An antibody Fv against harbor seal leptin

One arginine in a loop of leptin, the appetite-regulating hormone, lay within reach of both chains of the starting antibody Fv. The target was leptin from the harbor seal, Phoca vitulina. All structures and binding effects here were model predictions, and experiments might show otherwise.

Target sequence: VPIQRVQDDTKTLIKTIITRINDISPPQGVCSRPRVAGLDFIPRVQSVRTLSGMDQILATYQQILTSLQSRSVVQIANDLANLRALLRLLASAKSCPVPRARGSDTIKGLGNVLRASVHSAEVVALSRLKAALQDMLRQLDRNPGC

Starting design: VH: QVQLQESGPGLVKPSETLSLTCTVSGFDIQFYSWHWVRQAPGKGLEWLGVIYYYGETSYNTPFTSRLTISVDTSKNQFSLKLSSVTAADTAVYYCAREDDHYFDHWGQGTLVTVSS VL: EIVLTQSPDFQSVTPKEKVTITCRASQSVDDYLHWYQQKPDQSPKLLIKHASTLHSGIPSRFSGSGSGTDFTLTINSLEAEDAATYYCQQSDSDLYTFGQGTKLEIK

In silico complex, binder last:
């Protein structure tokens, strides 16, 4: 499969995920800010320069969304799995080394916080995920490394 | 509340290794990218390098052979080692947190003098 | 390497007046351009992120504009406390760079 086709499919899936997030969490008309205390474990947007880095961000979000056990985000978690598969295909098309499995790191306090703050965690996670995906769209045009 | 604090020897002999640690409180270090920036006396800011939250590093070109940045998640610390120092490495060294491409939190800075 | 050139290097300004500092990038950095303030013997402090977004807690007299290669930091009514050195910084590349700095003093 041509590398450009894989990259285009990856960008299309990212855009689809962003649209689905918007359908769950409308971007306007919500005046109240979610409580963010105790939610530092949810990554904020960071510089991502490599396909491996993109995969690791998405793995973290996949773990968070799966842990929410919320029907509203089940499709998003599945979409992240598919996006990660496309990123691995893109890395393979670039002859990147296969990333060494690092094992699943336990996110500190995830279970306790999610039991107490599921709605706030969902709102913050989807908002931060959307921002990370938008940044990944920009970075894909800059020919990211391995 | 996020706080960053640099620590390490203030005096290093030429040709030796400068070693600094940044201790982070109020936040789990593994979910952010962390930078070192320095400022020679009377000079501007110089970016040294980053350790990304996904474990990879990027170093400013003059330092690629001498600089190592690493993280210790169990201590919530990250560190800088700069080998083969000279008087030109005398500077205030800052650690900084990256959020959305910008540096939103900085340590207070620590002066390191390279002198015999 | 993306070189950021600030202008002017130094400016002495009367309180209450408008101050403009420019930053020119050697190639496009889109909106990955940020501004910092550094007072004597202090750490840098973020003012403006992504060219034009005011950071939380920063007074509204500060503003930023531009994209691509030409960027401007504006202080719309200079206060005595604004005497400091100002730096632009780009994050478009994994080789982050700062401008050389602009020192503001109060007349």
């Amino acid at each position: 499969v041509p590398i450009q086709r894989v990259q285009d499919d990856t960008k299309t899936l990212i855009k689809t995920i962003i649209t689905r997030i918007n359908d769950i969490s409308p971007p306007q008309g919500v005046c109240s800010r979610p409580r963010v205390a105790g939610l530092d474990f949810i990554p904020r947007v960071q510089s991502v320069r490599t396909l491996s880095g993109m995969d690791q961000i998405l793995a973290t979000y996949q773990q968070i969304l799966t842990s929410l056990q919320s029907r509203s985000v089940v499709q998003i978690a599945n979409d992240l799995a598919n996006l990660r598969a496309l990123l691995r295909l893109l890395a393979s098309a670039k002859s990147c080394p296969v990333p060494r499995a690092r094992g699943s790191d336990t996110i500190k306090g995830l279970g306790n916080v999610l039991r107490a703050s599921v709605h706030s965690a969902e709102v913050v996670a989807l908002s931060r995920l959307k921002a990370a995906l938008q940044d990944m769209l920009r970075q894909l045009d800059r020919n990211p490394g391995c | 509340q996020v706080q960053l604090q640099e620590s390490g020897p203030g005096l290093v002999k030429p040709s030796e290794t400068l070693s600094l640690t940044c201790t982070v409180s109020g936040f789990d270090i593994q979910f952010y990218s962390w930078h070192w920036v320095r400022q020679a006396p009377g000079k501007g800011l110089e970016w040294l390098g980053v350790i990304y939250y996904y474990g990879e590093t990027s170093y400013n070109t003059p330092f690629t052979s001498r600089l190592t940045i690493s993280v210790d998640t169990s201590k919530n610390q990250f560190s800088l080692k700069l080998s083969s120092v000279t008087a030109a490495d005398t500077a205030v060294y800052y650690c900084a947190r990256e959020d959305d491409h910008y540096f939103d939190h900085w340590g207070q800075g620590t002066l390191v003098t390279v002198s015999s | 390497e993306i070189v950021l050139t600030q202008s002017p290097d130094f400016q002495s300004v009367t309180p209450k007046e408008k101050v403009t500092i420019t930053c020119r990038a050697s190639q496009s950095v889109d909106d990955y351009l940020h501004w910092y303030q550094q007072k004597p013997d202090q750490s840098p402090k973020l003012l403006i992120k992504h060219a034009s977004t005011l950071h939380s807690g920063i007074p509204s007299r500060f503003s930023g504009s531009g994209s691509g290669t030409d960027f401007t930091l504006t202080i719309n009514s200079l206060e005595a406390e604004d005497a400091a050195t100002y730096y632009c910084q780009q994050s478009d590349s994994d080789l982050y760079t700062f401008g050389q700095g602009t020192k503001l003093e109060i007349k």

Numbering is sequential along each chain. Antibody residues are marked heavy or light, and unmarked residues are leptin's.

That arginine, Arg49, formed hydrogen bonds with heavy Tyr52, light Tyr96 and the backbone of light residues 91 to 93. Heavy CDR3 lay against the preceding stretch, Arg44 to Ser47, while light CDR1 faced a helix bearing Asp135, Arg138 and Arg142.

Given heavy D28N/H101F, the antibody was predicted to bind worse than the starting design. Heavy position 28 had no stable contact either way. Heavy His101 had hydrogen-bonded to Ser47 and Asp135, whereas phenylalanine only rested against them and Gln46, and neighboring heavy Asp100 lost its backbone bond to Val45. The lost polar contacts were the likelier cause, though the substitutions were not separated.

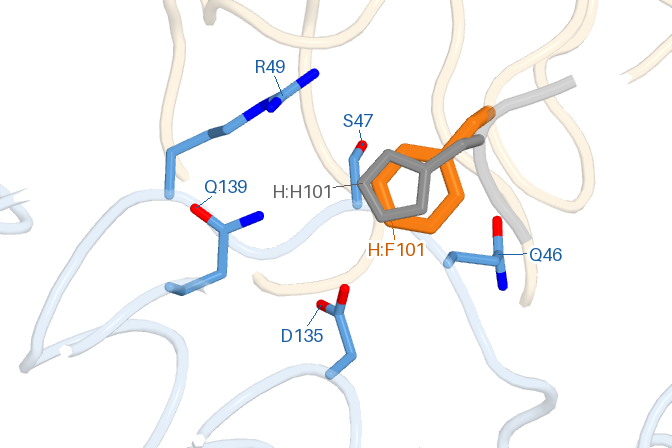
Heavy H101F near Ser47 and Asp135, with the old side chain gray, the new one orange and leptin's residues blue. Throughout, dashed lines are the polar contacts of just the one model drawn; the discussion ignores those that don't recur across predictions.

Checked computationally, heavy E98N/H101F looked like a large step down from the start. Heavy Glu98 and heavy His101 had both hydrogen-bonded to Ser47, so replacing them together may have loosened CDR3's hold on the loop. The variant could not be placed reliably on leptin, leaving its contacts unknown.

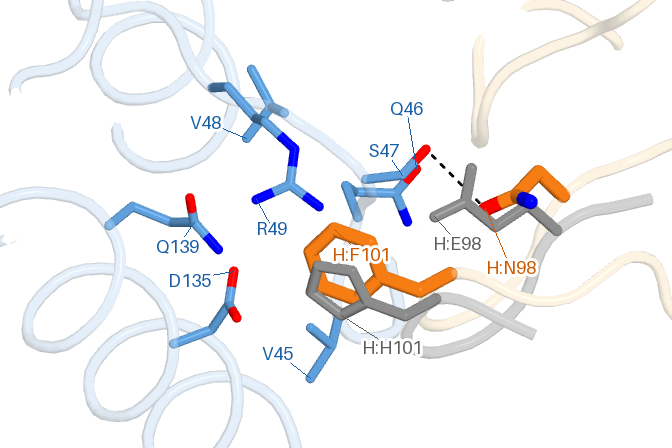
Heavy E98N/H101F beside leptin's Val45 to Arg49, Asp135 and Gln139.

The predicted change in binding for heavy Y52F, again made from the start, was a large decrease. This CDR2 tyrosine had lain against Ser47 and Arg49 and hydrogen-bonded to the arginine. Phenylalanine lacks only the hydroxyl, which suggested that the bond mattered, but no dependable structure emerged to confirm it.

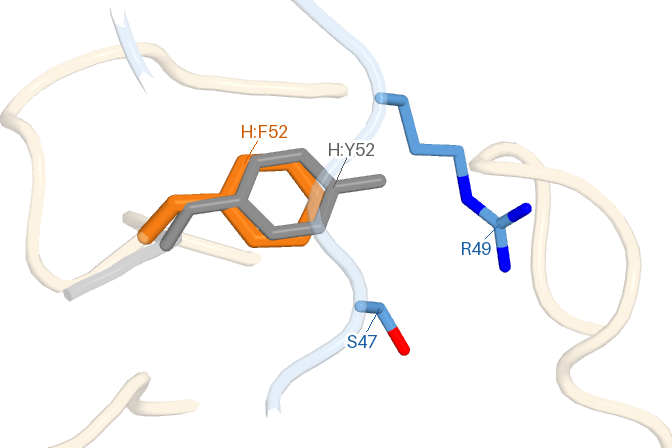
Heavy Y52F with leptin's Ser47 and Arg49.

Once heavy W34H/H101Y was introduced, the modelled interaction strengthened, and this variant replaced the start as the best design so far. Heavy Tyr101 lay against Ser47, Arg49 and Asp135, and hydrogen-bonded to Asp135, Gln139 and the Val48 backbone. Longer than histidine and still polar at its tip, it appeared well suited to bridging loop and helix. Heavy position 34 made no lasting contact before or after, although an indirect contribution remained possible.

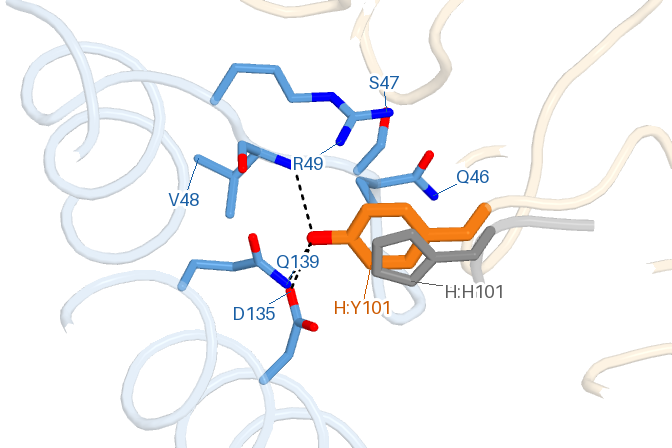
Heavy H101Y among leptin's Ser47, Val48, Arg49, Asp135 and Gln139.

With heavy G26R/D99K and light Y32Q added, expected affinity fell far below the best design so far. Heavy Asp99 had formed a salt bridge with Arg44, and lysine put a positive charge beside that arginine instead. Light Gln32 lost the tyrosine's hydrogen bonds to Arg138 and Gln139, while heavy Arg26 merely grazed Asp40. Both repulsion and a weaker hold on the helix plausibly contributed.

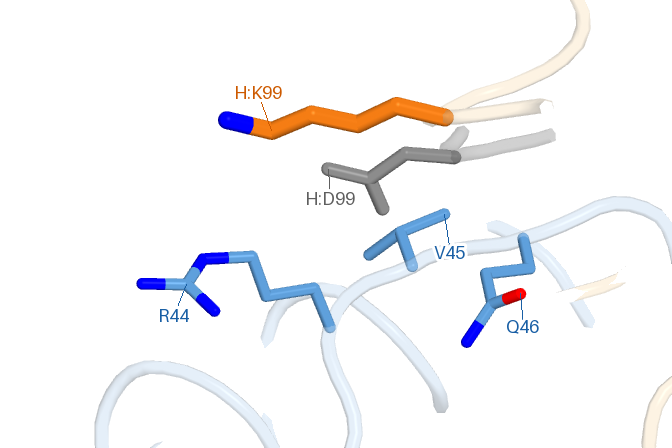
Heavy D99K with leptin's Arg44, Val45 and Gln46.

Predicted affinity for the variant with heavy E98Y/Y101Q and light S93E went down. Heavy Tyr98 touched Gln46 in place of the glutamate's bond to Ser47, and heavy Gln101 traded the entire tyrosine network for contact with Val45. Light Glu93 gained a salt bridge to Arg49 but lost its backbone bond there, and the antibody shifted on leptin. One new charge pair apparently could not repay those losses.

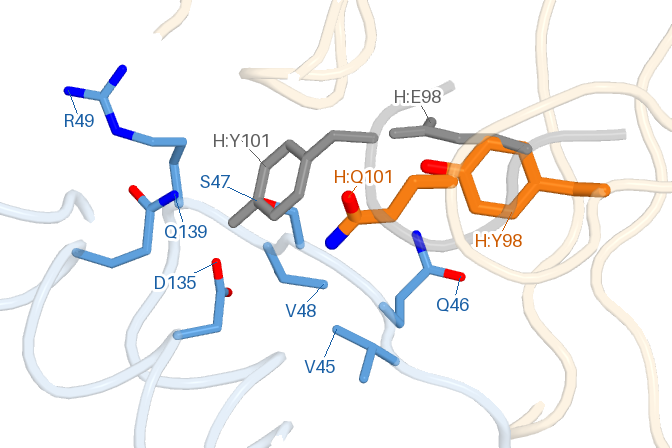
Heavy E98Y/Y101Q beside leptin's Val45 to Arg49, Asp135 and Gln139.

Given heavy Y101F alone, the best design so far was predicted to bind worse. The ring still met Ser47 and Asp135, but the hydrogen bonds to Val48, Asp135 and Gln139 disappeared, as did the backbone bonds from heavy Asp100 to Val45 and light Ser93 to Arg49. This substitution isolated the hydroxyl, which seemed to help seat the surrounding loops as well as make its own bonds.

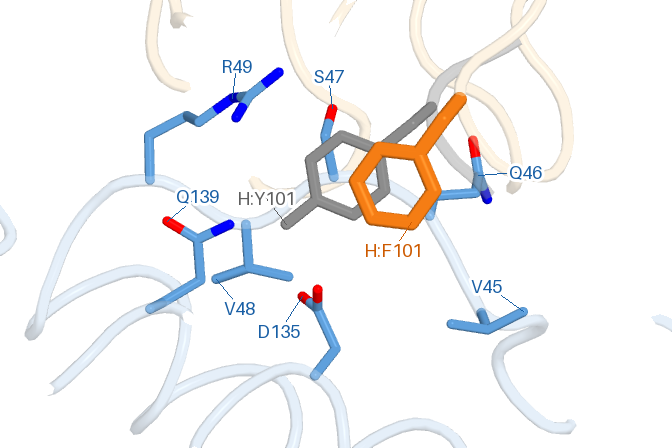
Heavy Y101F with leptin's Ser47, Val48, Asp135 and Gln139.

In the computed comparison, heavy Y32F/E98D looked about even with the best design so far, and it was not kept. Either ring at heavy position 32 only brushed Arg44 and Gln46, so this hydroxyl presumably had little to do. Heavy Asp98, though shorter than glutamate, preserved both the charge and the hydrogen bond to Ser47.

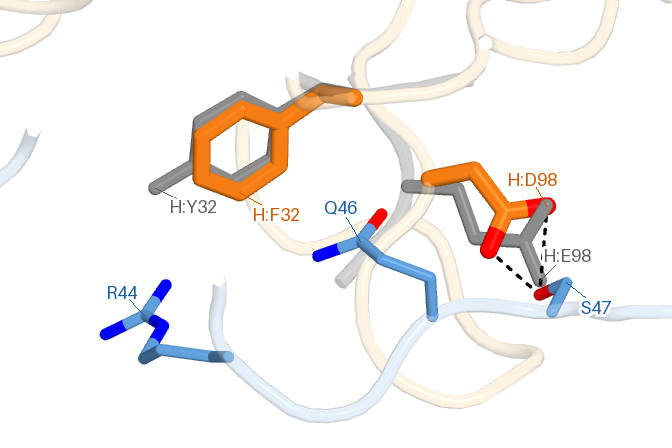
Heavy Y32F/E98D near leptin's Arg44, Gln46 and Ser47.

The predicted change in binding for heavy Y53I was an increase, and it joined heavy W34H/H101Y in the best design so far. Isoleucine at this CDR2 position sat against Gln46 and Ile57, just as tyrosine had, so the contacts did not explain the gain. A smaller aliphatic side chain may simply have fitted better beside the hydrophobic Ile57.

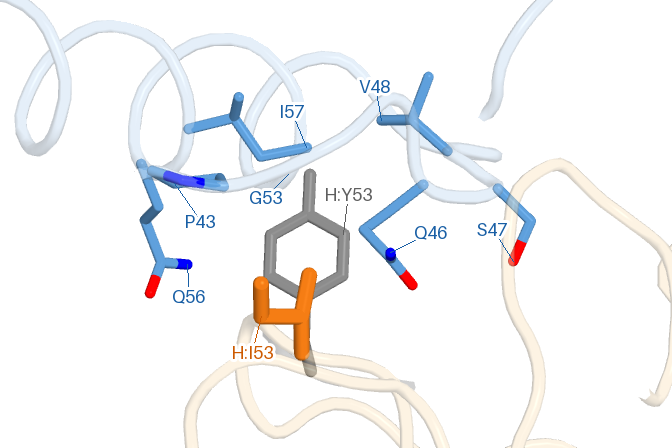
Heavy Y53I with leptin's Gln46, Ile57 and nearby residues.

Once light D92E/Y96F was introduced into that design, the modelled interaction weakened. In light CDR3, the new glutamate retained the aspartate's backbone bond to Arg49 and salt bridge to Arg142. Light Phe96, however, could not make the tyrosine's hydrogen bond to Arg49, and heavy Tyr52 lost its bond to the same arginine. This pointed toward the missing hydroxyl without clearing the other substitution.

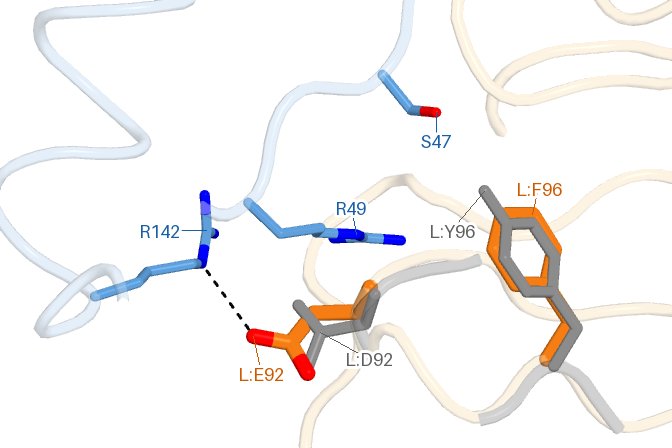
Light D92E/Y96F with leptin's Ser47, Arg49 and Arg142.

With light S93E/D94W, expected affinity dropped far below the best design so far. Light Glu93 kept its backbone bond to Arg49 and added a salt bridge to Arg142, but light Trp94 hardly reached Arg49, against which the aspartate had rested. Heavy Tyr52 and heavy Tyr54 also lost their hydrogen bonds to that residue. Together, the substitutions seemed to disturb the arginine's surroundings on both chains.

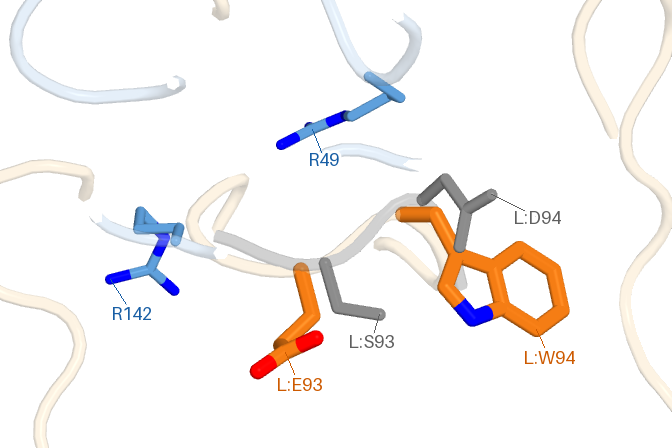
Light S93E/D94W with leptin's Arg49 and Arg142.

Predicted affinity for the heavy D99Q/D100M variant went down sharply. Neutral heavy Gln99 touched Arg44 and bonded to the Val45 backbone, but gave up the Arg44 salt bridge and a hydrogen bond to Gln46. Heavy Met100 kept its backbone bond to Val45 and reached Asp135, while heavy Tyr52 lost its bond to Arg49. Removing two negative charges near Arg44 was a plausible cause, consistent with the earlier lysine variant, though neither isolated heavy position 99.

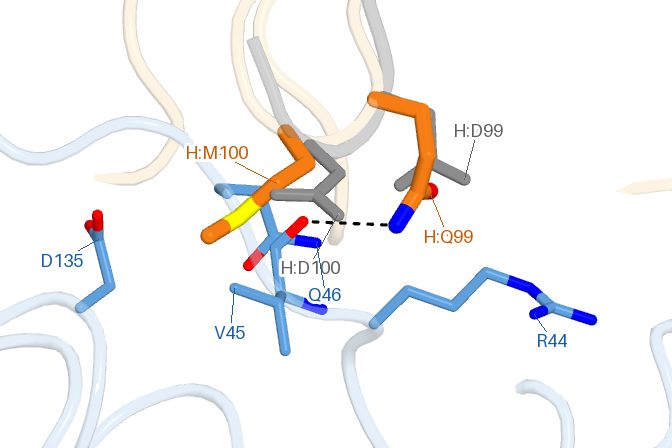
Heavy D99Q/D100M near leptin's Arg44, Val45, Gln46 and Asp135.

Given heavy I53M/E56D/F103L, the antibody was predicted to bind slightly better, and all three substitutions entered the best design so far. Flexible heavy Met53 kept the contacts with Gln46 and Ile57 and extended to Pro43. The shorter heavy Asp56 lost the glutamate's hydrogen bond to Thr50, and heavy position 103 had no consistent contact in either form. Broader packing may have outweighed the lost bond, but the small gain could not be assigned to one substitution.

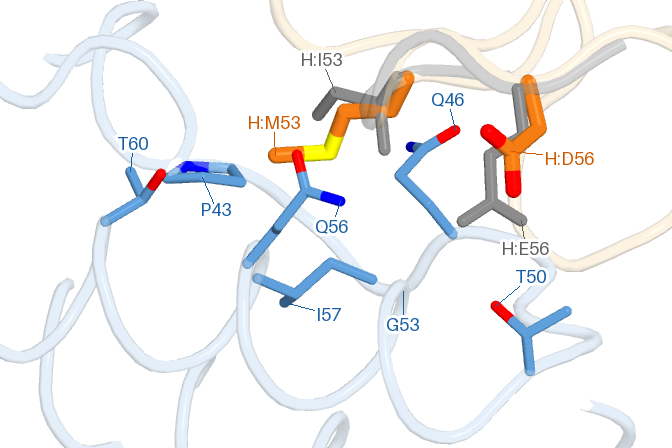
Heavy I53M/E56D with leptin's Pro43, Gln46, Thr50 and Ile57.

Checked computationally in this new background, heavy Y101F looked like a large loss. The hydrogen bonds to Val48, Asp135 and Gln139 vanished again, and this time the antibody shifted, with heavy Tyr52 losing its bond to Arg49 and heavy Met53 leaving Gln46. The hydroxyl again appeared to hold the interface in register, and the cost of removing it seemed to depend on the surrounding sequence.

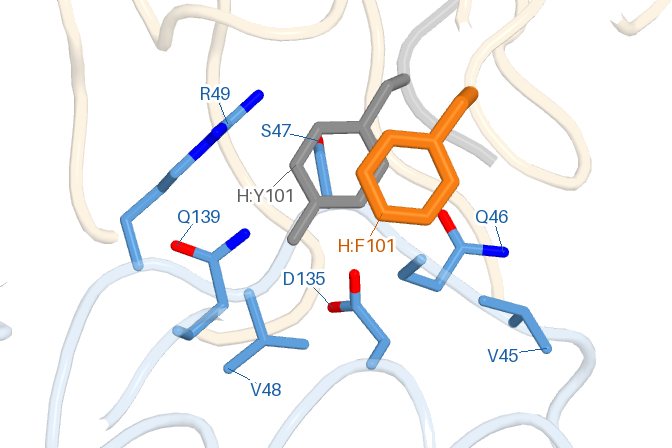
Heavy Y101F beside leptin's Val45 to Arg49, Asp135 and Gln139.

The best design overall carried heavy W34H/Y53M/E56D/H101Y/F103L with an unchanged light chain. It was predicted to bind far better than the start, with a confidently modelled interface.

Final design: VH: QVQLQESGPGLVKPSETLSLTCTVSGFDIQFYSHHWVRQAPGKGLEWLGVIYMYGDTSYNTPFTSRLTISVDTSKNQFSLKLSSVTAADTAVYYCAREDDYYLDHWGQGTLVTVSS VL: EIVLTQSPDFQSVTPKEKVTITCRASQSVDDYLHWYQQKPDQSPKLLIKHASTLHSGIPSRFSGSGSGTDFTLTINSLEAEDAATYYCQQSDSDLYTFGQGTKLEIK

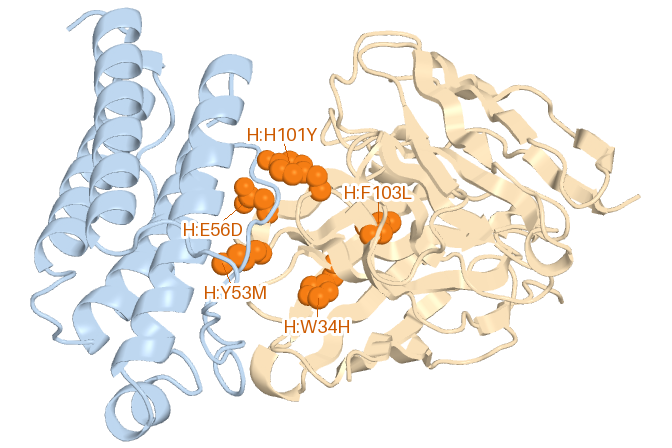
The whole final complex, with leptin pale blue, the antibody pale orange and the side chains that differ from the start as orange spheres.

Taken together, the predictions favored a binder that surrounded Arg49 with hydrogen bonds, from heavy Tyr52, heavy Tyr54, light Tyr96 and the light CDR3 backbone, and that bridged loop and helix with tyrosine at heavy position 101. They favored keeping acidic side chains at heavy 99 for Arg44 and at heavy 98 for Ser47, where either glutamate or aspartate served. Light Asp30 and light Asp92 paired with Arg142, although the need for those charges went untested. At heavy 53, beside Ile57, an aliphatic side chain such as isoleucine or methionine was preferred.

The predictions argued against phenylalanine at heavy 52 or 101. Less directly, since these came with other substitutions, they also argued against phenylalanine at light 96, a neutral or positive residue at heavy 99, and a bulky ring at light 94. New salt bridges did not rescue variants that had broken the existing polar network.